A leucine one place from the C-terminus stands out among the glutamates and aspartates of this site on a DUF1450 domain-containing protein from Clostridium. The site comprises acidic helical surfaces and a short strand, and the binder was an antibody Fv. Every structure and every effect on binding described here was predicted by computer, not measured.

Target sequence: MKISFCKHNDGIGEVVEAVRNEYPECTVTLNKCIGACDKCGNTLIARINGELVEAEDCEILLDIIGEYMELE

Starting Fv: VH: EVQLVQSGAEVKEPGSSVKVSCKASGGRTRIRAISWVRQAPGQGLEWMGVIDLRRGTTNYAQKFQGRVTITADESTTTVYMELSSLRSDDTALYYCARNLNLKFSIGRNIDLFGPWGQGTLVTVSS VL: AIRMTQSPSSLSASVGDRVTITCRASQSISSYLNWYQQKPGKAPKVLIYGASTLRSGVPSRFSGSGSGTDFTLTISRLQPEDFATYYCQQDYSYPFSFGGGTKVEIK

This is the structural model for those sequences.
């Protein structure tokens, strides 16, 4: 599973570390833009296998990633 | 993989109450919401209500409003459904199910049931 | 509450048949519709979500279509393991609701 983050999201380095620790089987990348830059200051944004998601915080994002893996 | 294990079958008298438990275990994913769905013998699925485990808030189908109470014990990862004033047409298999809530692309949400518990048969004697 | 009307309530079919099941919502639900399969003695499982997206591991003979109020589940070549009851379910808004179900039986 490929997960792409916007490098401009506040605090994204800690989020990337948390995702890599919880889901080491995932490929995590940081990109300049993932198509939702207007959201970077308000919510965490990511693409999971190209699908755009947003989460209130890192804990919710980890839950979403896990739920996506169960669906796939 | 998260698993939901429900309490055992019950036989109840009309006018009484039943409280069914649903314990979550396993998996890397925290459960964020649990729904209760029942199925009378030979009948379809009927959504009863949901609890949001982060906020503790509930939403009930109008048919069950006033008779159903869904609660959670945070320390044991167990959700309870209590149905009061039982009558014979409450005889059914009662399922708990995790709400899988996926928010893909802005403006698109998915809310699916699964995994499901094994079901708890509640029989209300006539 | 959004009522989901599913038809037919039952049908008899042979292996290899094309089967079509419909679901109608009492108001527009955009594409917020899911399809479940339930076999006797088992909990339902998701086949299709978002009206048309096939869940991973579900055979490609299953397909879904529709938006707004009218939705269709199609099984293009019915197999022995497809004899089950099928439910639509809207996830547009609380209270969530299921269709009445369609029982698919061996002819």
């Amino acid at each position: 599973m490929k997960i792409s983050f916007c490098k401009h999201n506040d605090g994204i380095g800690e989020v990337v570390e948390a995702v890599r620790n919880e889901y080491p089987e995932c490929t995590v990348t940081l990109n300049k833009c993932i198509g939702a830059c207007d959201k970077c200051g308000n919510t965490l944004i990511a693409r999971i296998n190209g699908e755009l998601v947003e989460a209130e915080d890192c804990e919710i994002l980890l839950d979403i990633i896990g739920e996506y893996m169960e669906l796939e | 993989e998260v698993q939901l294990v429900q309490s055992g079958a019950e036989v109840k008298e009309p006018g009484s109450s039943v409280k069914v438990s649903c314990k979550a275990s396993g998996g890397r994913t925290r459960i964020r919401a649990i729904s209760w769905v029942r199925q009378a013998p030979g009948q379809g699925l009927e959504w009863m209500g949901v609890i949001d485990l982060r906020r503790g808030t509930t939403n009930y189908a109008q048919k069950f409003q006033g008779r159903v109470t869904i609660t959670a014990d945070e320390s044991t990862t167990t959700v309870y459904m209590e149905l009061s004033s039982l009558r014979s047409d409450d005889t059914a298999l009662y399922y708990c199910a995790r709400n899988l809530n996926l928010k893909f692309s802005i403006g698109r949400n998915i809310d699916l049931f699964g995994p499901w518990g094994q079901g708890t048969l509640v029989t209300v004697s006539s | 509450a959004i009522r989901m009307t599913q038809s037919p309530s039952s049908l008899s079919a042979s292996v290899g048949d094309r089967v079509t099941i419909t679901c109608r919502a009492s108001q527009s639900i955009s594409s917020y519709l899911n399809w479940y399969q339930q076999k006797p003695g088992k909990a339902p499982k998701v086949l299709i979500y978002g009206a048309s997206t096939l869940r991973s591991g579900v055979p490609s003979r299953f397909s879904g279509s529709g938006s707004g109020t009218d939705f269709t589940l199609t099984i293009s070549r019915l197999q022995p393991e497809d004899f089950a009851t099928y439910y639509c379910q809207q996830d547009y808004s609380y209270p969530f609701s299921f269709g009445g179900g369609t029982k698919v039986e061996i002819k």

Heavy- and light-chain residues carry the prefixes H: and L:, target residues carry none, and numbering is sequential along each chain. Each trial modified the parent sequence, the best design up to that point.

The first trial was H:R28I/L:Y49N. In CDR-H1, H:Arg28 had lain against Tyr23, hydrogen-bonded to the Glu22 backbone and formed a salt bridge with Glu25, while the framework residue L:Tyr49 had touched Leu71. The variant ranked lower and gave no reliable model of the complex. Isoleucine cannot pair with a carboxylate, and asparagine offers little nonpolar surface, but neither substitution could be singled out.

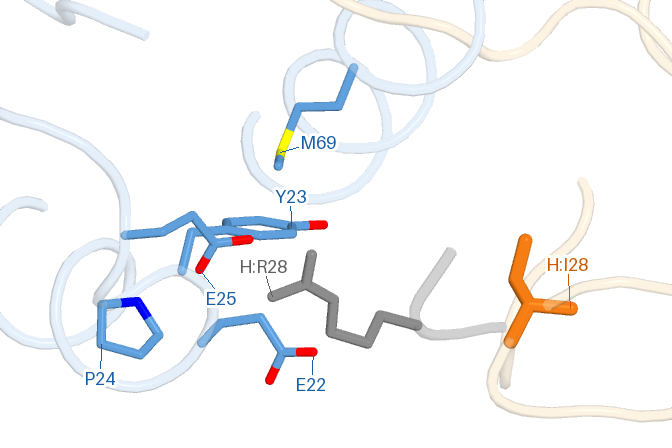
H:R28I laid onto the parent's pose near Glu22, Tyr23 and Glu25, with the old side chain gray, the new one orange and target residues blue. Here and below, any dashes link polar atoms that lie close in one sampled model; the text goes by what most predictions agree on, which may be fewer bonds.

Trial 2 made H:S105V/H:D111N in CDR-H3. H:Ser105 had touched Leu52 and shared a backbone hydrogen bond with it; H:Asp111 had no stable contact. Predicted affinity rose, and the variant became the parent sequence. H:Val105 kept the hydrogen bond and packed against Lys39, Leu52, Val53 and Glu54, as might be expected of a β-branched residue beside a strand. H:Asn111 made no lasting contact, although removing a negative charge may also have helped against an acidic target.

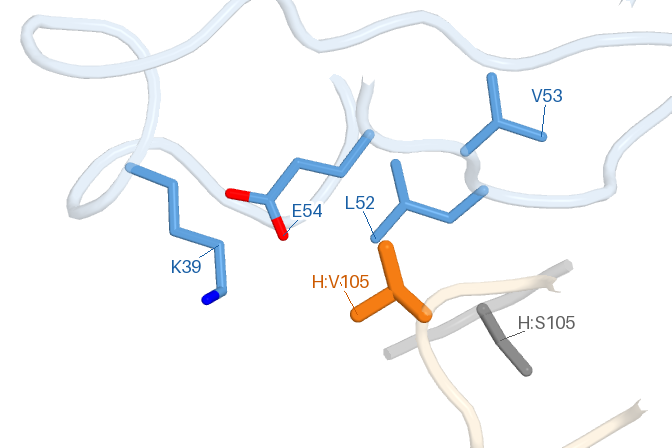
H:S105V beside Lys39, Leu52, Val53 and Glu54.

In trial 3, H:R108H/L:Y49E, the original residues had supplied a CDR-H3 salt bridge to Glu51 and packing against Leu71, respectively. The result was inferior by the score. Neither replacement held a contact, probably because histidine is shorter than arginine and largely uncharged, while glutamate is a poor partner for a leucine flanked by acids.

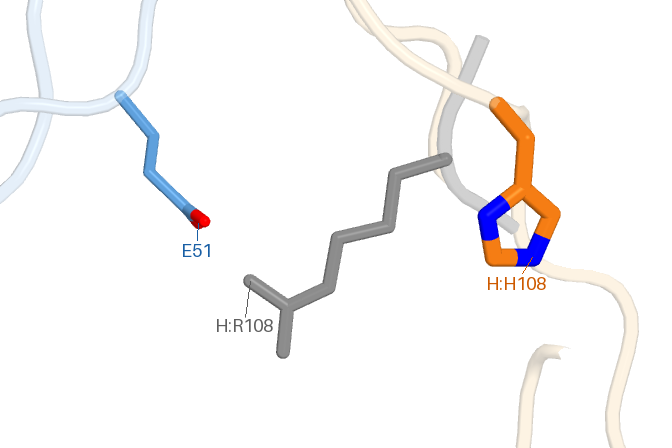
H:R108H near Glu51.

Trial 4, H:R98Y/H:L100N, altered the CDR-H3 residues facing the C-terminal helix. H:Arg98 had paired with Glu70, and H:Leu100 had rested on Glu67 and Leu71. Predicted affinity fell sharply, and the complex could not be modelled with confidence. Losing a complementary charge and a hydrophobic contact together was a plausible cause.

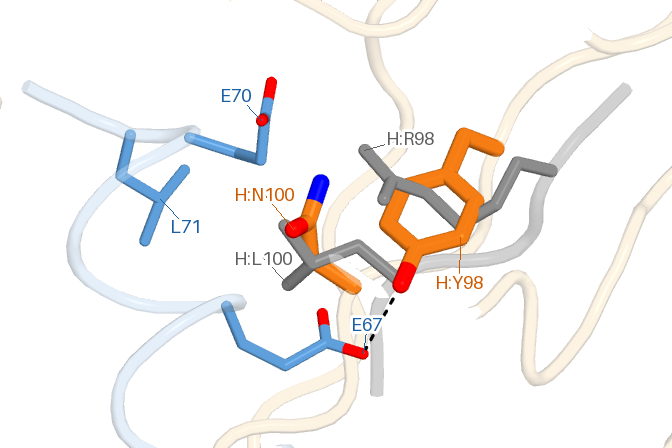
H:R98Y/H:L100N with Glu67, Glu70 and Leu71.

Trial 5 combined H:R28S/H:L100H, replacing the arginine at Glu22, Tyr23 and Glu25 and the leucine at Glu67 and Leu71. This design ranked lower. H:Ser28 had no persistent partner, and H:His100 packed against Glu70 instead of the leucine's partners. The polar ring may have covered Leu71 less well than an aliphatic side chain.

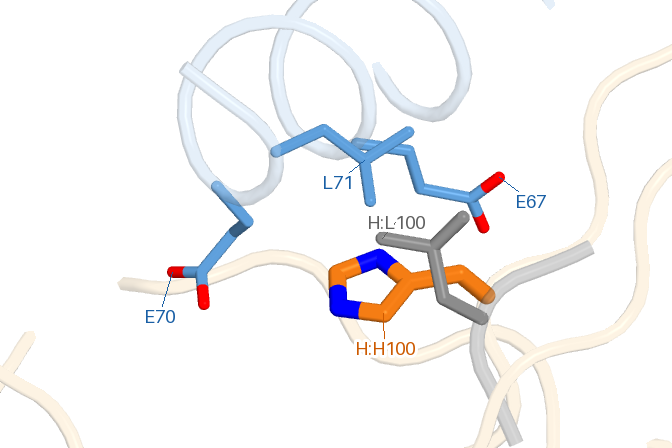
H:L100H with Glu67, Glu70 and Leu71.

H:R54Y/H:L102Y followed in trial 6. In CDR-H2, H:Arg54 had paired with Asp57 and touched Ile60; in CDR-H3, H:Leu102 had sat among Ile64, Glu67, Tyr68 and Leu71. The variant was far inferior by the score, with no dependable binding geometry. Tyrosine may have been too bulky or polar for the leucine's place, though a positive charge was also lost.

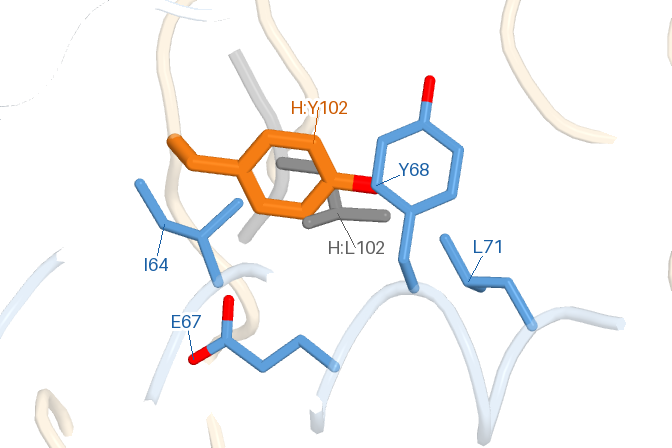
H:L102Y among Ile64, Glu67, Tyr68 and Leu71.

Trial 7, H:R54S/H:L100W, exchanged the same arginine at Asp57 and Ile60, together with the leucine on Glu67 and Leu71. It ranked much lower, and its placement on the target was uncertain. Tryptophan is hydrophobic but far larger than leucine, so crowding could have compounded the loss of the salt bridge.

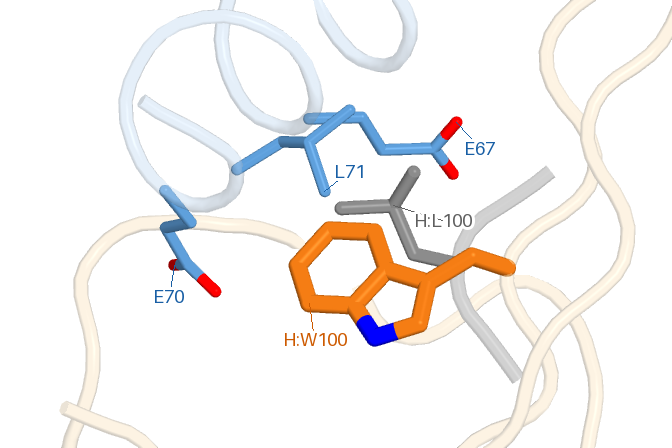
H:L100W with Glu67, Glu70 and Leu71.

Trial 8 introduced H:R54K/L:S56L. Besides the arginine at Asp57 and Ile60, this replaced a CDR-L2 serine that had touched Glu72 and hydrogen-bonded to its backbone. Predicted affinity was essentially unchanged, and the parent sequence was retained. H:Lys54 reproduced the arginine's contacts, suggesting that either long cation could serve. L:Leu56 only grazed Glu72, so the serine's hydrogen bond appeared dispensable.

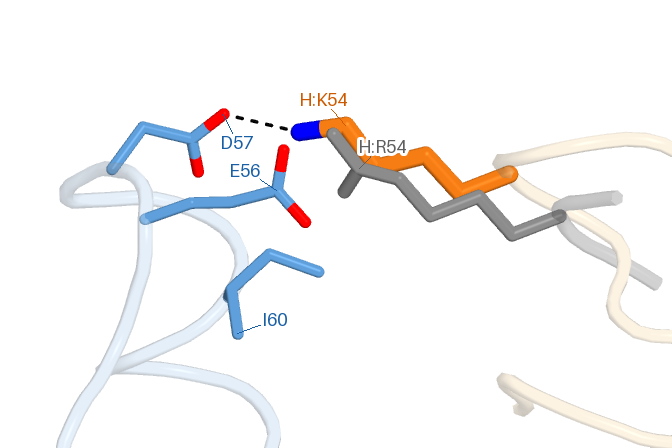
H:R54K near Glu56, Asp57 and Ile60.

In trial 9, H:R28H/H:F104E, the arginine had engaged Glu22, Tyr23 and Glu25, and the CDR-H3 phenylalanine had lain across Glu51, Val53 and Tyr68. The variant ranked about level with the parent sequence and was not adopted. H:His28 kept only Tyr23, and H:Glu104 placed a like charge near Glu51. These contacts did not explain the tolerance, although a new salt bridge from H:Arg30 to Glu22 may have compensated.

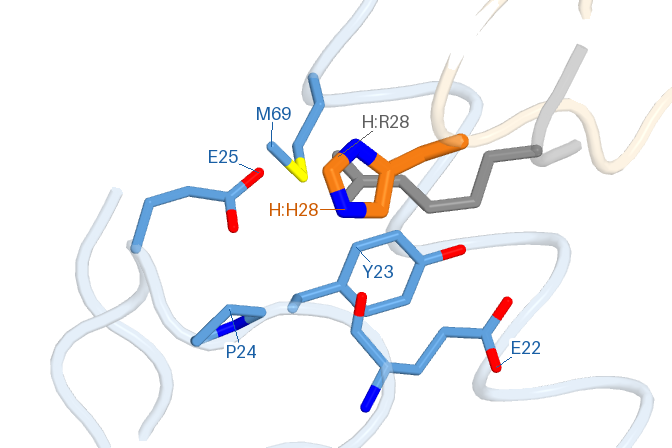
H:R28H near Glu22, Tyr23 and Glu25.

Trial 10 made H:T29S/H:V105S. The CDR-H1 threonine had touched Gly66, and the valine had packed against Lys39 and the strand from Leu52 to Glu54. Predicted affinity fell. H:Ser29 touched Asp63 as well as Gly66, whereas H:Ser105 kept its backbone hydrogen bond but lost Lys39 and Val53. Together with trial 2, this suggested that the valine's packing mattered, though neither trial changed it alone.

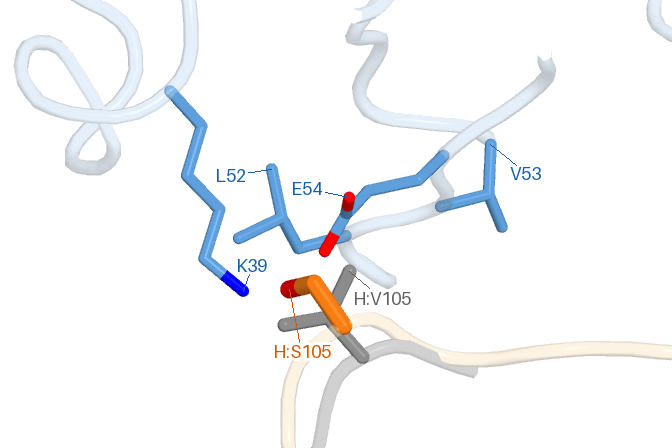
H:V105S beside Lys39, Leu52, Val53 and Glu54.

Trial 11, H:L100D/L:Y49S, replaced two residues that had met at Leu71, the leucine also touching Glu67. The design ranked far lower and yielded no trustworthy complex. It probably left Leu71 poorly covered while bringing a carboxylate close to Glu67 and Glu70.

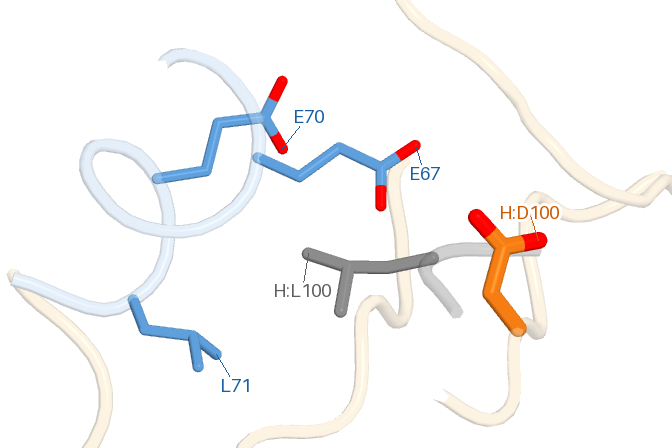
H:L100D laid onto the parent's pose near Glu67, Glu70 and Leu71.

The substitutions of trial 12 were H:R30Y/L:Y49S. H:Arg30, in CDR-H1, had formed salt bridges with Glu59 and Asp63, and the light-chain tyrosine had touched Leu71. Predicted affinity dropped steeply, with no well-defined arrangement of the partners. A neutral ring cannot offset clustered carboxylates, and a small serine would presumably have screened little of Leu71.

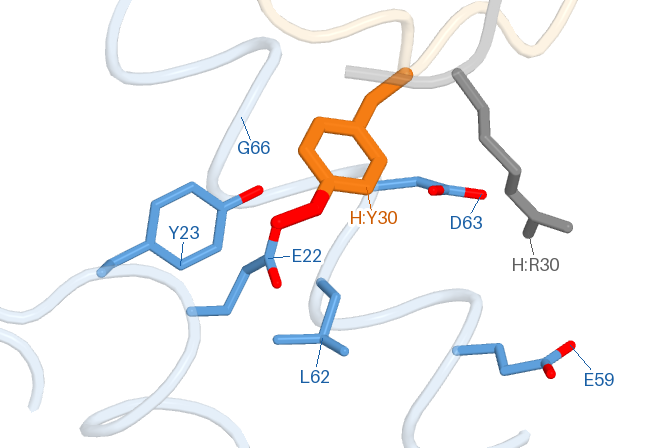
H:R30Y near Glu22, Glu59, Leu62 and Asp63.

Trial 13, H:R30S/H:L100N, changed the arginine bridging Glu59 and Asp63 along with the leucine on Glu67 and Leu71. By the score it was greatly inferior, and no reliable complex emerged. Small neutral polar residues probably supplied neither the charge nor the packing that these positions had provided.

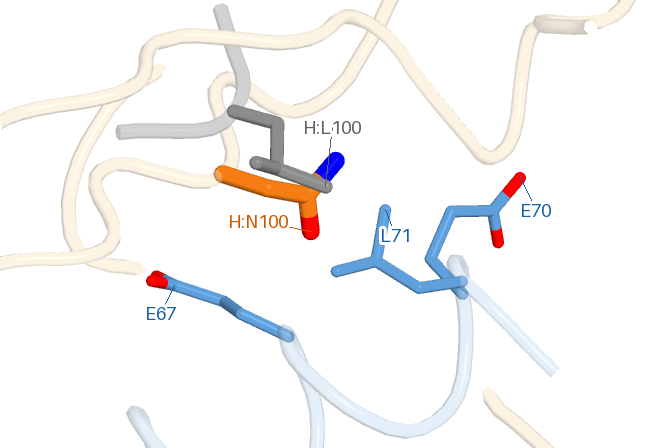
H:L100N with Glu67, Glu70 and Leu71.

In trial 14, H:L100N/H:L102M, both leucines had touched Glu67 and Leu71, and H:Leu102 had also reached Ile64 and Tyr68. The variant ranked much lower and could not be positioned with confidence. Methionine preserves hydrophobic character, so suspicion fell mainly on H:Asn100, which had now accompanied large losses with several different partners.

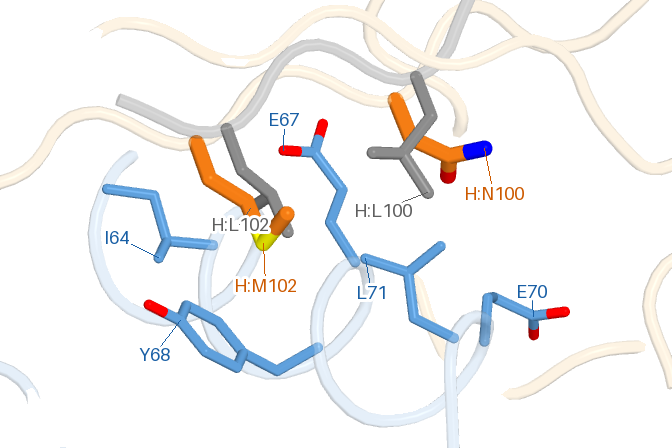
H:L100N/H:L102M with Ile64, Glu67, Tyr68 and Leu71.

Trial 15 paired H:R28S/H:G114A. The arginine had contacted Glu22, Tyr23 and Glu25, while the CDR-H3 glycine had only brushed Glu70. This design was superior by the score and became the parent sequence. H:Ser28 and H:Ala114 made just glancing contact with Glu22 and Glu70, respectively. Elsewhere, H:Arg30 gained Glu22 and Leu62, H:Leu100 gained Glu70, and H:Arg54 left Asp57 and Ile60. Similar shifts had brought no benefit in trial 9, so the contacts did not account for the gain; alanine may have stiffened the base of the loop. The tolerance of H:Ser28 also pointed to H:His100 as the likelier liability in trial 5.

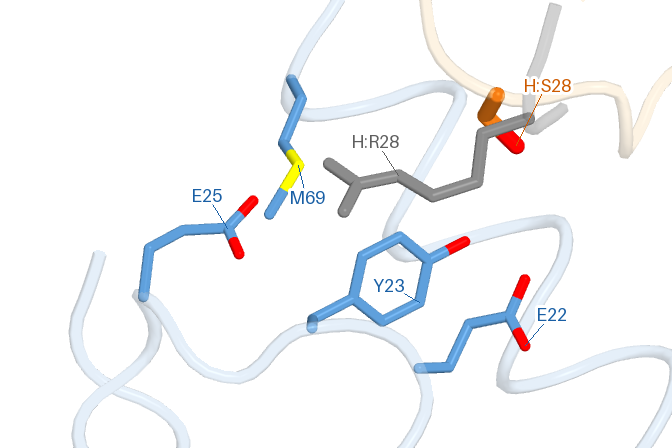
H:R28S near Glu22, Tyr23 and Glu25.

Trial 16 made H:R98K/H:L112E in CDR-H3. In the new parent sequence, H:Arg98 had lain loosely near Asp63, Gly66, Glu67 and Glu70, and H:Leu112 had packed against Leu71. Predicted affinity fell markedly. H:Lys98 formed a salt bridge with Glu70, but H:Glu112 scarcely reached Leu71, and H:Lys103 lost a backbone hydrogen bond to Glu54. Exchanging a hydrophobic residue for an acid near the acidic C-terminus seemed the more probable cause.

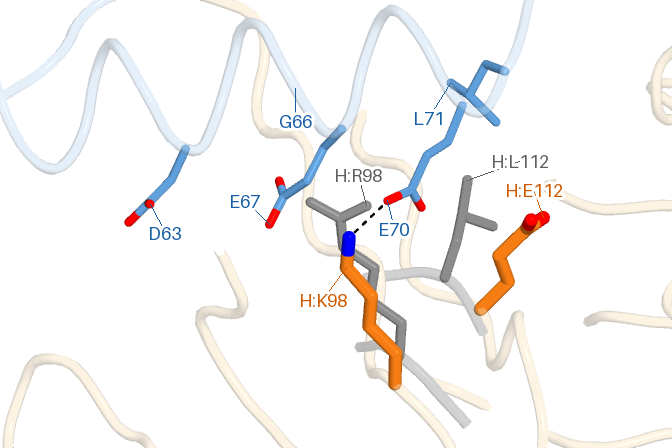
H:R98K/H:L112E with Asp63, Glu67, Glu70 and Leu71.

Trial 17 was H:R54G/H:L102F. By then H:Arg54 had paired with Glu59 and Asp63, and H:Leu102 had rested on Glu67. The variant ranked lower. H:Phe102 touched Ile64, Glu67, Tyr68 and Leu71, while H:Gly54 held no contact. The broader packing apparently failed to repay the lost salt bridges, consistent with the other trials that removed this charge.

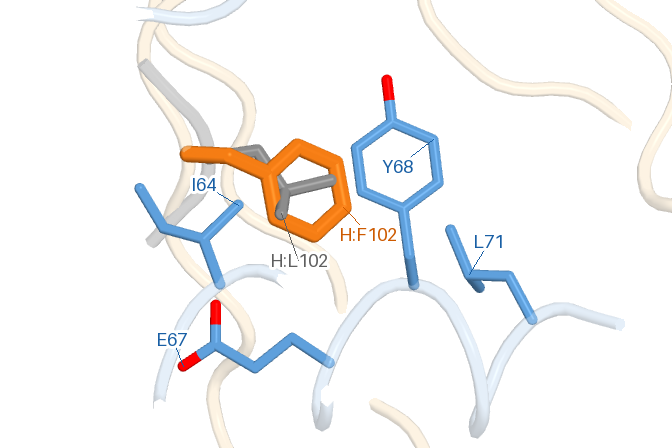
H:L102F among Ile64, Glu67, Tyr68 and Leu71.

Trial 18 introduced H:F104R/H:I106Y in CDR-H3. The phenylalanine had covered Glu51, Val53 and Tyr68, and the isoleucine had lacked a stable partner. Predicted affinity rose, and both substitutions were kept. H:Arg104 packed against Glu51 without forming a salt bridge, H:Tyr106 reached Leu52, and H:Arg98 paired with Glu67 and Glu70. Added positive charge and wider coverage of the strand may both have contributed.

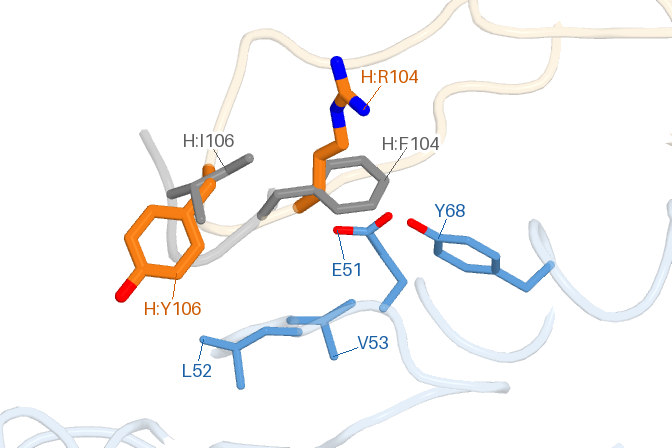
H:F104R/H:I106Y with Glu51, Leu52, Val53 and Tyr68.

This was the best design overall. Carrying H:R28S/H:G114A, H:S105V/H:D111N and H:F104R/H:I106Y, it ranked far higher than the starting Fv, and its interface was predicted with confidence.

Final Fv: VH: EVQLVQSGAEVKEPGSSVKVSCKASGGSTRIRAISWVRQAPGQGLEWMGVIDLRRGTTNYAQKFQGRVTITADESTTTVYMELSSLRSDDTALYYCARNLNLKRVYGRNINLFAPWGQGTLVTVSS VL: AIRMTQSPSSLSASVGDRVTITCRASQSISSYLNWYQQKPGKAPKVLIYGASTLRSGVPSRFSGSGSGTDFTLTISRLQPEDFATYYCQQDYSYPFSFGGGTKVEIK

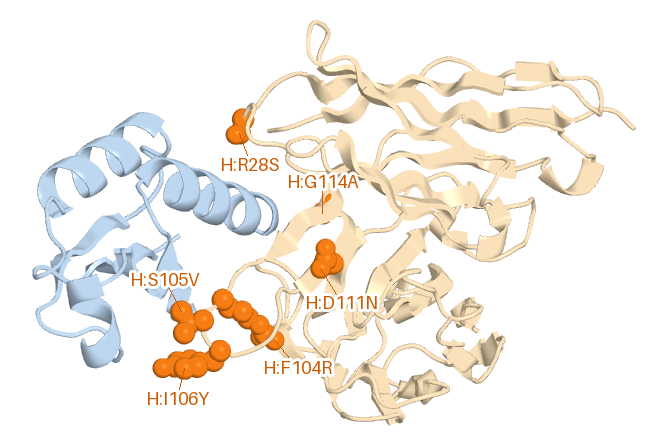
The final complex, with the target pale blue, the binder pale orange and side chains that differ from the start as orange spheres.

The predictions favored a binder that surrounded Leu71 and neighboring Tyr68 with nonpolar side chains: leucines at H:100, H:102 and H:112, and tyrosine at L:49. They also favored long cations facing the helical acids, with H:Arg30 at Glu22, Glu59 and Asp63, arginine or lysine at H:54, and H:Arg98 at Glu67 and Glu70. Along the strand, the preferred design combined a backbone hydrogen bond to Leu52 with valine packing at H:105, flanked by H:Arg104 and H:Tyr106. The arginine at H:28 was not required.

Because substitutions always came in pairs, these assignments remained inferences. The changes to avoid, on this computed evidence, were polar or acidic replacements around Leu71, bulky rings at H:100 or H:102, and loss of positive charge at H:30, H:54, H:98 or H:108.